Scientist: The target is a DUF2314 domain-containing protein from Hyphomicrobiales, possibly just one domain: MQVQWQRRAALGGLGLLGAVLMAASPAAAQVVDFRSSDREMNRAIAAARKTLPDFVALYRSGKGERHAVKVAIPYDRGREHIWMNLTAVEGDVFTGRLANDPVHLGSLNKGDSYRVGTAMISDWNYMSGGQMHGSYTTRVAVKKLTPGQVRELGLNLAPLP
The starting design is a 71-residue minibinder: MSLQELLEKLKDKYEIEEVVFDDGVDEEEVLIALIIILLRSLSSDDDEEELERTLSFPDGRQVTVKFRRKQ

The two are predicted to dock like this:
Amino acid sequence: MQVQWQRRAALGGLGLLGAVLMAASPAAAQVVDFRSSDREMNRAIAAARKTLPDFVALYRSGKGERHAVKVAIPYDRGREHIWMNLTAVEGDVFTGRLANDPVHLGSLNKGDSYRVGTAMISDWNYMSGGQMHGSYTTRVAVKKLTPGQVRELGLNLAPLP
Amino acid sequence: MSLQELLEKLKDKYEIEEVVFDDGVDEEEVLIALIIILLRSLSSDDDEEELERTLSFPDGRQVTVKFRRKQ
């Protein structure tokens, strides 16, 4: 049953890295360190966190369905950002169940109960009117797809607040 | 339907054996690529029991999935 998640070596998947290695210079290092997608993701996380209080108020009012938060869970080599289906918010503590099996968090599984504070939240979403609301970070990931891939995926995203 | 809900429906038809992804592909991008690969297989006339498929993002990063059809 157990899915094997494996990260490819950087040189195996990218022709651009071959060119960077040939340069072997500060400019090549600067190119690797400077990526617009990282900035866009950071802005998305910041926007999600800025609007998180509005999401919590909505959740407490009983509006929307299938409320979820994306949580940054630490492991030995970093943090995995994973969605959990929200079951309670008590003060600044979010309780929920992991929405999928983690890639890096080998001791956790889909459906496991988990608790985090506000500092660990990187995104939020809920369903209403057949549309997905929020999901600031999902929108960044979707932008990295071709138009054909977006059509295949078929997400119905509501405008951001 | 969330991405996670869609994946769970696809897992009624497929058993995922291995997912290999390039450095810099985040967890949600892996999930998205996995879903697209399985959707393509679902709409395919291919009757192979064991399958290996690769999705390439426009920026050249790749995700490869090994999976099989359930009964």
How does it sit?

Colleague: All structures and outcomes here come from computation, not laboratory measurement. Binder Leu3, Ile32, Ile35 and Phe57 cover a hydrophobic patch formed by target Leu145, Leu153 and Leu155. Binder Glu28 pairs with target Lys70, while the binder's first strand runs along target Gln4 to Arg8. This design is our reference until a candidate improves on it.

Scientist: Is Glu17Asp+Asp26Leu deleterious to binding?

Colleague: Yes, it is predicted to be deleterious. Binder residue 17 keeps its backbone hydrogen bond to target Gln4, and loop residue 26, formerly grazing target Met41, now rests against Met41 and Asp38. However, binder Phe21 and Glu27 lose target Val103, which may outweigh the gains.

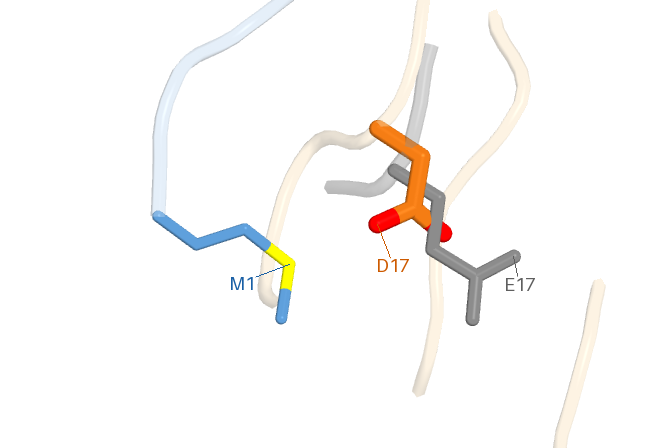
Glu17Asp is shown with target Met1, the old side chain gray, the new one orange and the target blue. Throughout, dashed lines are the polar contacts of just the one model drawn; some don't hold up in repeat predictions, and the text doesn't count them.

Scientist: Before I order Val20Ile, does it hurt binding?

Colleague: No, it is essentially neutral in the prediction. This first-strand valine touches target Gln6 and Arg8; isoleucine keeps only Arg8, apparently at little cost.

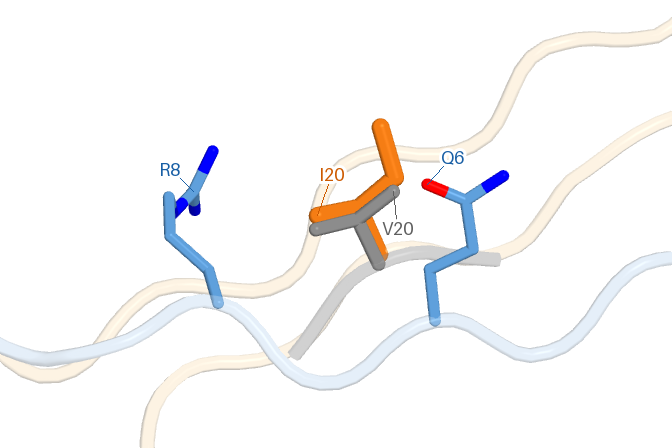
Val20Ile is shown with target Gln6 and Arg8.

Scientist: Would Leu6Met+Glu17Lys bind any differently from the reference?

Colleague: Yes, more strongly, as modelled, and both substitutions carry forward. In the binder's first helix, Leu6 only brushes target Leu153, whereas flexible Met6 settles against Leu155. Lys17 retains the backbone bond to target Gln4. Better hydrophobic coverage may help, but neither substitution is tested alone.

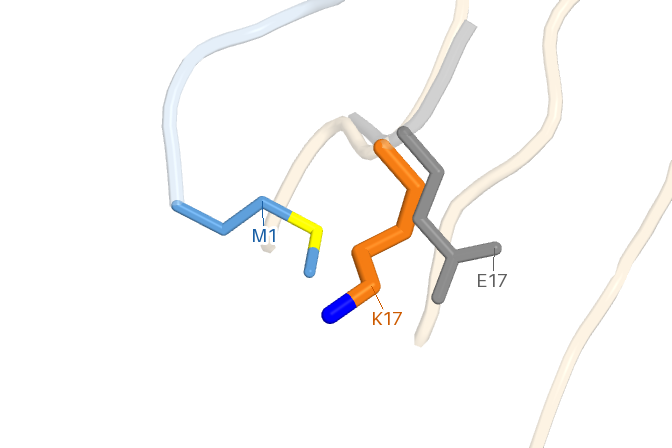
Glu17Lys is shown with target Met1.

Scientist: Is Glu8Leu+Glu28Leu something I'd regret ordering?

Colleague: Probably; predicted binding gets far worse, with no reliable placement of the binder. In the reference, both helical glutamates form salt bridges, Glu8 to target Lys110 and Glu28 to Lys70. Glu28 also hydrogen-bonds to target Trp83 and Thr138. Leucine can make none of these bonds, a plausible cause, though the blame cannot be divided.

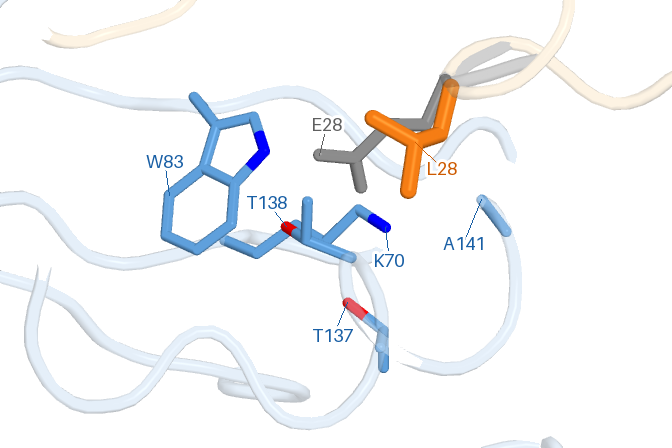
Glu28Leu is overlaid on the earlier pose, with target Lys70, Trp83 and Thr138.

Scientist: How does Glu18Gln+Val20Ile change affinity?

Colleague: It is predicted to lower it. On the first strand, Gln18 keeps glutamate's contacts with target Gln4 and Gln6, while Ile20 again loses Gln6. Val20Ile alone is neutral in the starting design, so suspicion falls on removing the charge, although the contacts don't show why.

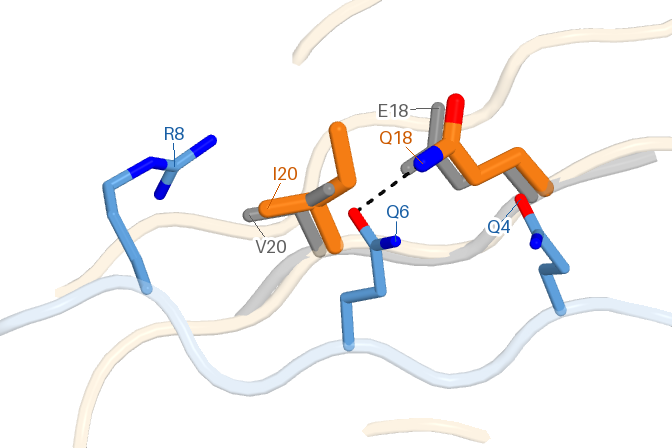
Glu18Gln+Val20Ile is shown with target Gln4, Gln6 and Arg8.

Scientist: Is Val20Glu deleterious?

Colleague: No, it is computed to be neutral. Glutamate keeps valine's contacts with target Gln6 and Arg8 and adds a salt bridge to Arg8. The cost of taking charges out of water may cancel that gain.

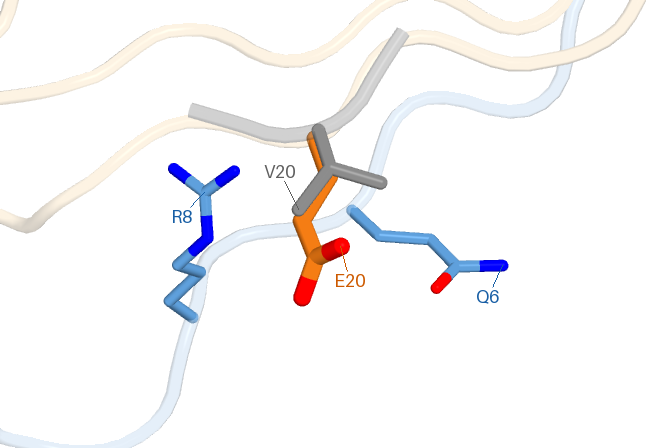
Val20Glu is shown with target Gln6 and Arg8.

Scientist: Before Val30Met+Ile36Glu goes on the order sheet, does it hurt?

Colleague: Yes, predicted binding suffers greatly, and no dependable bound arrangement emerges. In the reference's second helix, Val30 touches target Trp5, and Ile36 lies against target Gln149, Glu152 and Leu153. A carboxylate beside Glu152 and a leucine seems unfavorable, but Met30 may contribute too.

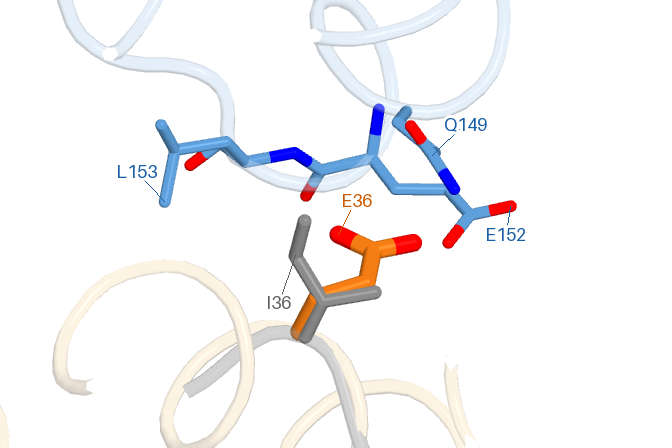
Ile36Glu is overlaid on the earlier pose, with target Gln149, Glu152 and Leu153.

Scientist: Would Ile16Met bind any differently?

Colleague: Yes, more weakly, by prediction. First-strand Ile16 nestles against target Val3, which methionine only grazes, and binder Val30 loses target Trp5. The branched side chain may support this strand better.

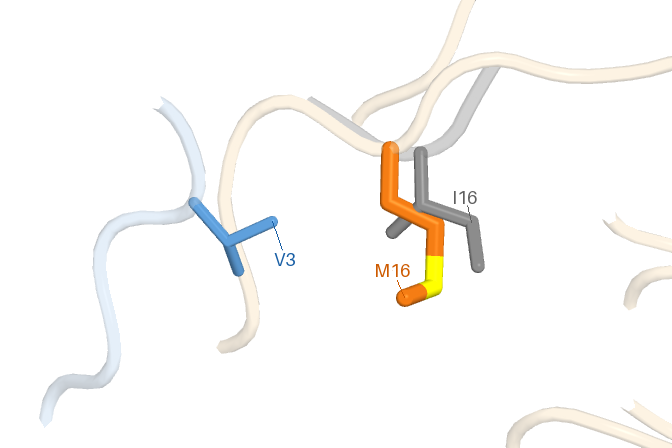
Ile16Met is shown with target Val3.

Scientist: Would I regret ordering Leu55Phe?

Colleague: Not really; modelled binding is about unchanged. On the second strand, leucine hardly reaches target Gln149, while phenylalanine meets both Gln149 and Leu145. The extra contact brings no evident benefit.

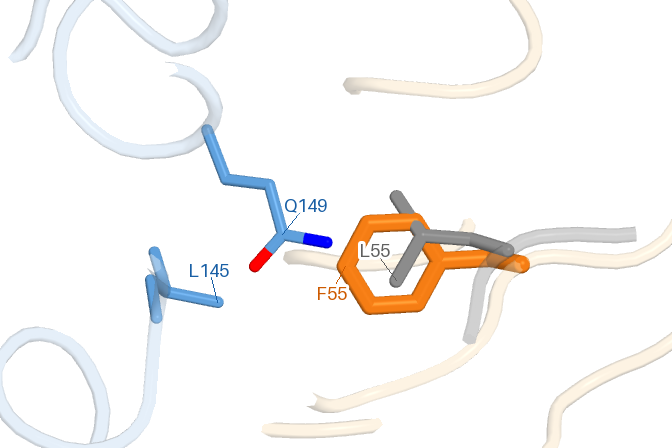
Leu55Phe is shown with target Leu145 and Gln149.

Scientist: How does Glu5Asp change affinity?

Colleague: It probably leaves it unchanged, the prediction says. The shorter first-helix side chain loses packing against target Arg66 but keeps the salt bridge, so charge pairing may suffice.

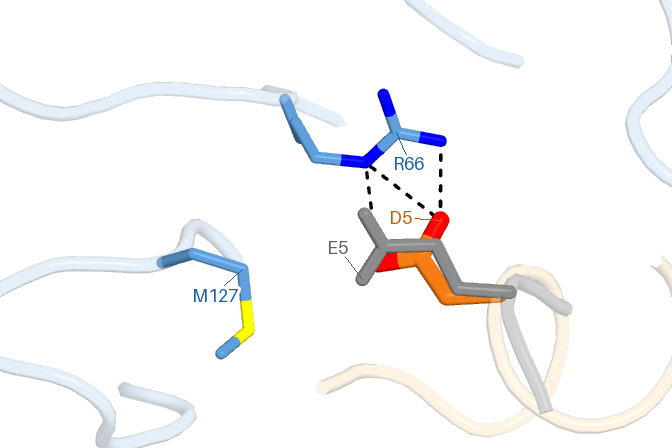
Glu5Asp is shown with target Arg66 and Met127.

Scientist: Is Ile36Met deleterious?

Colleague: Yes, severely so in the prediction. Methionine keeps isoleucine's partners and adds target Leu145, but binder Ile35 loses target Leu153 and binder Glu27 loses target Val103. Isoleucine's shape may seat the second helix in a way that hydrophobicity alone cannot.

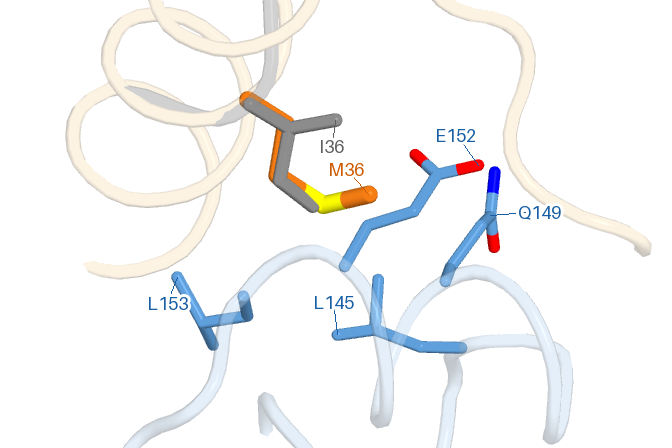
Ile36Met is shown with target Leu145, Gln149, Glu152 and Leu153.

Scientist: Before I order Glu27Ser, does it hurt binding?

Colleague: No, it is expected to be essentially neutral. This second-helix substitution replaces a like-charge approach to target Glu80 with a hydrogen bond, but gives up target Val103. Those effects may offset each other.

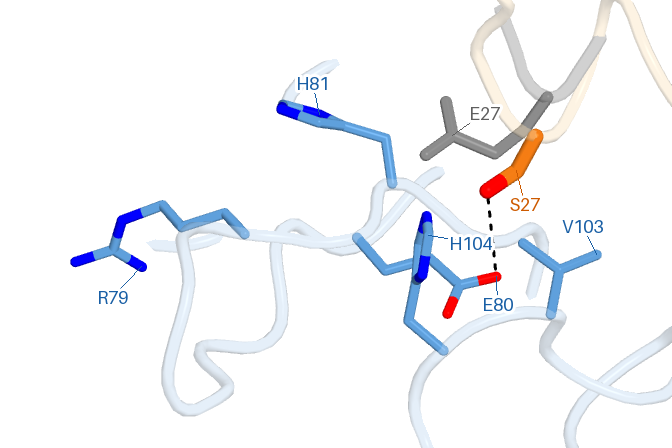
Glu27Ser is shown with target Glu80, Val103 and His104.

Scientist: Would Ile36Arg+Thr64Val bind differently from the reference?

Colleague: Yes, far more weakly, as computed. Arg36 only skims target Leu145, Gln149 and Leu153, losing isoleucine's close fit, and third-strand Val64 lacks threonine's hydrogen bond to target Arg8. Binder Met6 also shifts from target Leu155 to Leu153. This fits a sensitive position 36 without isolating it.

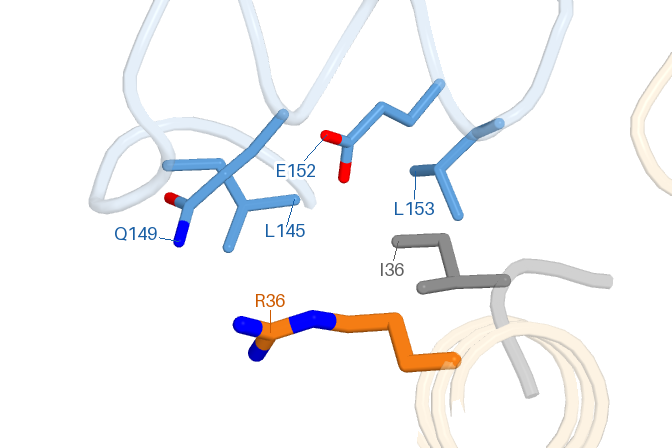
Ile36Arg is shown with target Leu145, Gln149, Glu152 and Leu153.

Scientist: Is Val20Met something I'd regret ordering?

Colleague: Probably; predicted binding gets worse. Methionine keeps target Gln6 but loses Arg8. Valine, isoleucine and glutamate all reach Arg8 and fare alike, suggesting that it is the more useful contact here.

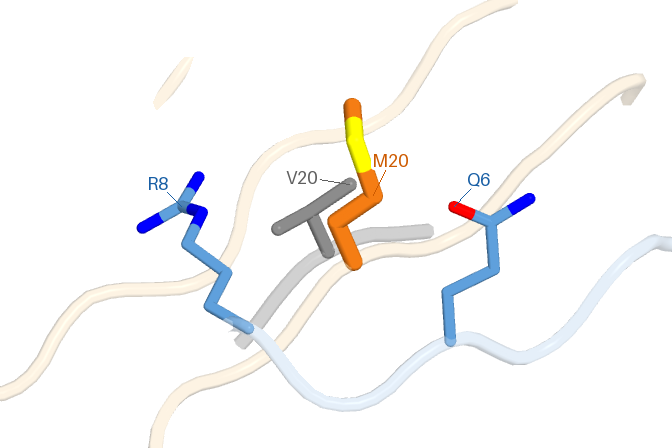
Val20Met is shown with target Gln6 and Arg8.

Scientist: How does Pro58Lys change affinity?

Colleague: It is predicted to raise it, and this candidate becomes the reference. The loop residue still lies against target Lys144, Leu145 and Thr146, but now hydrogen-bonds to the Lys143 backbone and pairs backbone to backbone with Lys144. Lysine supplies donors that proline lacks, which probably outweighs binder Glu29 losing its salt bridge to target Lys144.

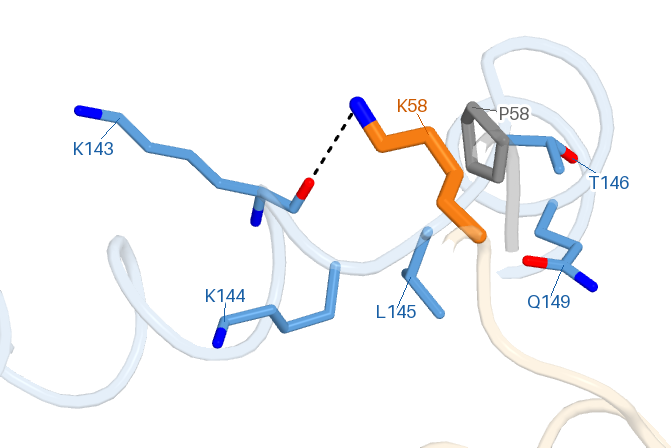
Pro58Lys is shown with target Lys143, Lys144, Leu145 and Thr146.

Scientist: Is Val30Ile deleterious?

Colleague: No, it is modelled as neutral. In this reference, binder Val30 has no consistent partner. The larger isoleucine reaches target Trp5, as does binder Phe21, without apparent reward.

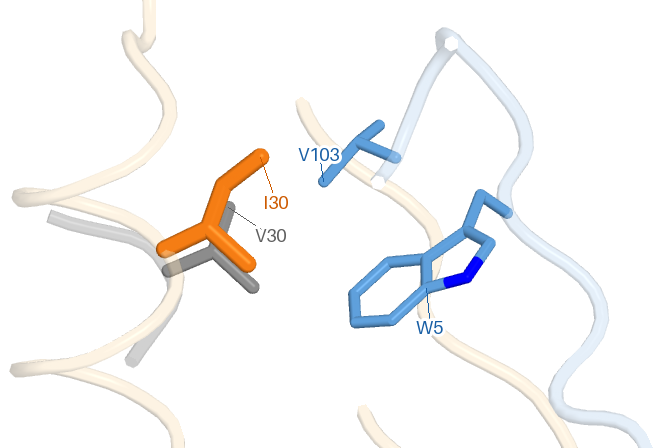
Val30Ile is shown with target Trp5 and Val103.

Scientist: Before I order Val20Ile+Gln62Thr, does it hurt?

Colleague: No, the prediction is essentially neutral. Neither strand position steadily engages the target in this reference. Ile20 now touches target Gln6 and Arg8, and Thr62 hydrogen-bonds to Arg8, so added contacts there seem to offer little.

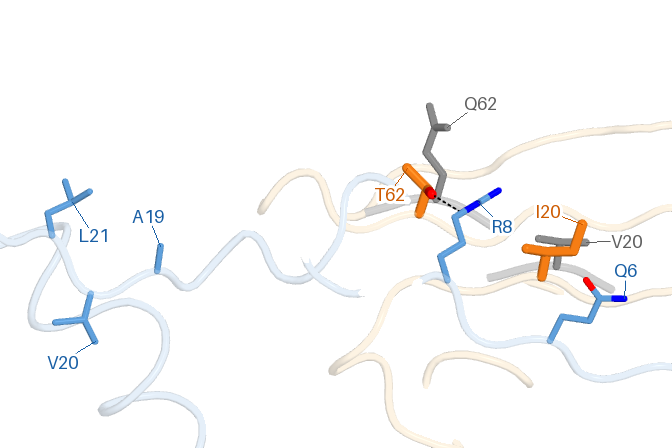
Val20Ile+Gln62Thr is shown with target Gln6 and Arg8.

Scientist: Would Glu27Ser+Val30Ile bind any differently?

Colleague: No, essentially no differently, as predicted. Ser27 again trades repulsion for a hydrogen bond with target Glu80 and releases Val103, while Ile30 picks up target Trp5 and Val103. The substitutions are neutral together, as they are apart.

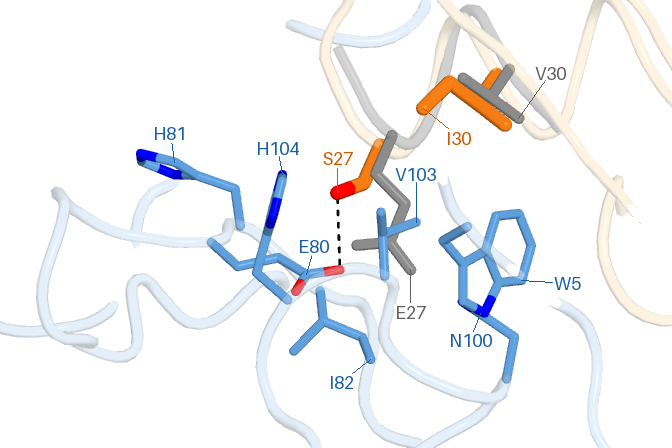
Glu27Ser+Val30Ile is shown with target Trp5, Glu80 and Val103.

Scientist: Which design comes out best overall?

Colleague: The one carrying Leu6Met+Glu17Lys+Pro58Lys, predicted to bind far better than the start, with a confidently modelled interface: MSLQEMLEKLKDKYEIKEVVFDDGVDEEEVLIALIIILLRSLSSDDDEEELERTLSFKDGRQVTVKFRRKQ

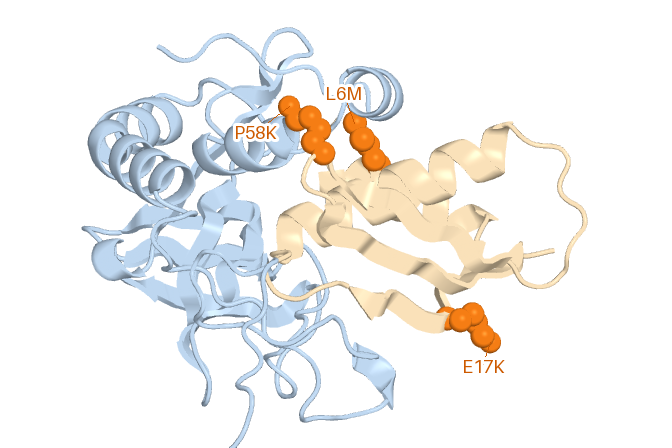
The final complex shows the target pale blue, the binder pale orange and the substituted side chains as orange spheres.

Scientist: What does this target want from a binder?

Colleague: The predictions favor hydrophobic coverage of target Leu145, Leu153 and Leu155 by binder Leu3, Met6, Ile32, Ile35, Ile36 and Phe57. Position 36 appears to need isoleucine's shape, since even methionine fares far worse.

Around that patch, they favor a residue at binder position 58 that can hydrogen-bond to the target backbone, as lysine does, and retaining binder Glu28 against target Lys70, Trp83 and Thr138. Either acid serves at binder position 5, opposite target Arg66.

They argue against charge at binder position 36 and against replacing Glu8 and Glu28 with leucine, though both warnings come from paired substitutions. Methionine at binder position 16 or 20 is also disfavored. Extra contacts with the target's N-terminal stretch bring no clear gain, and the final model holds no steady contact there.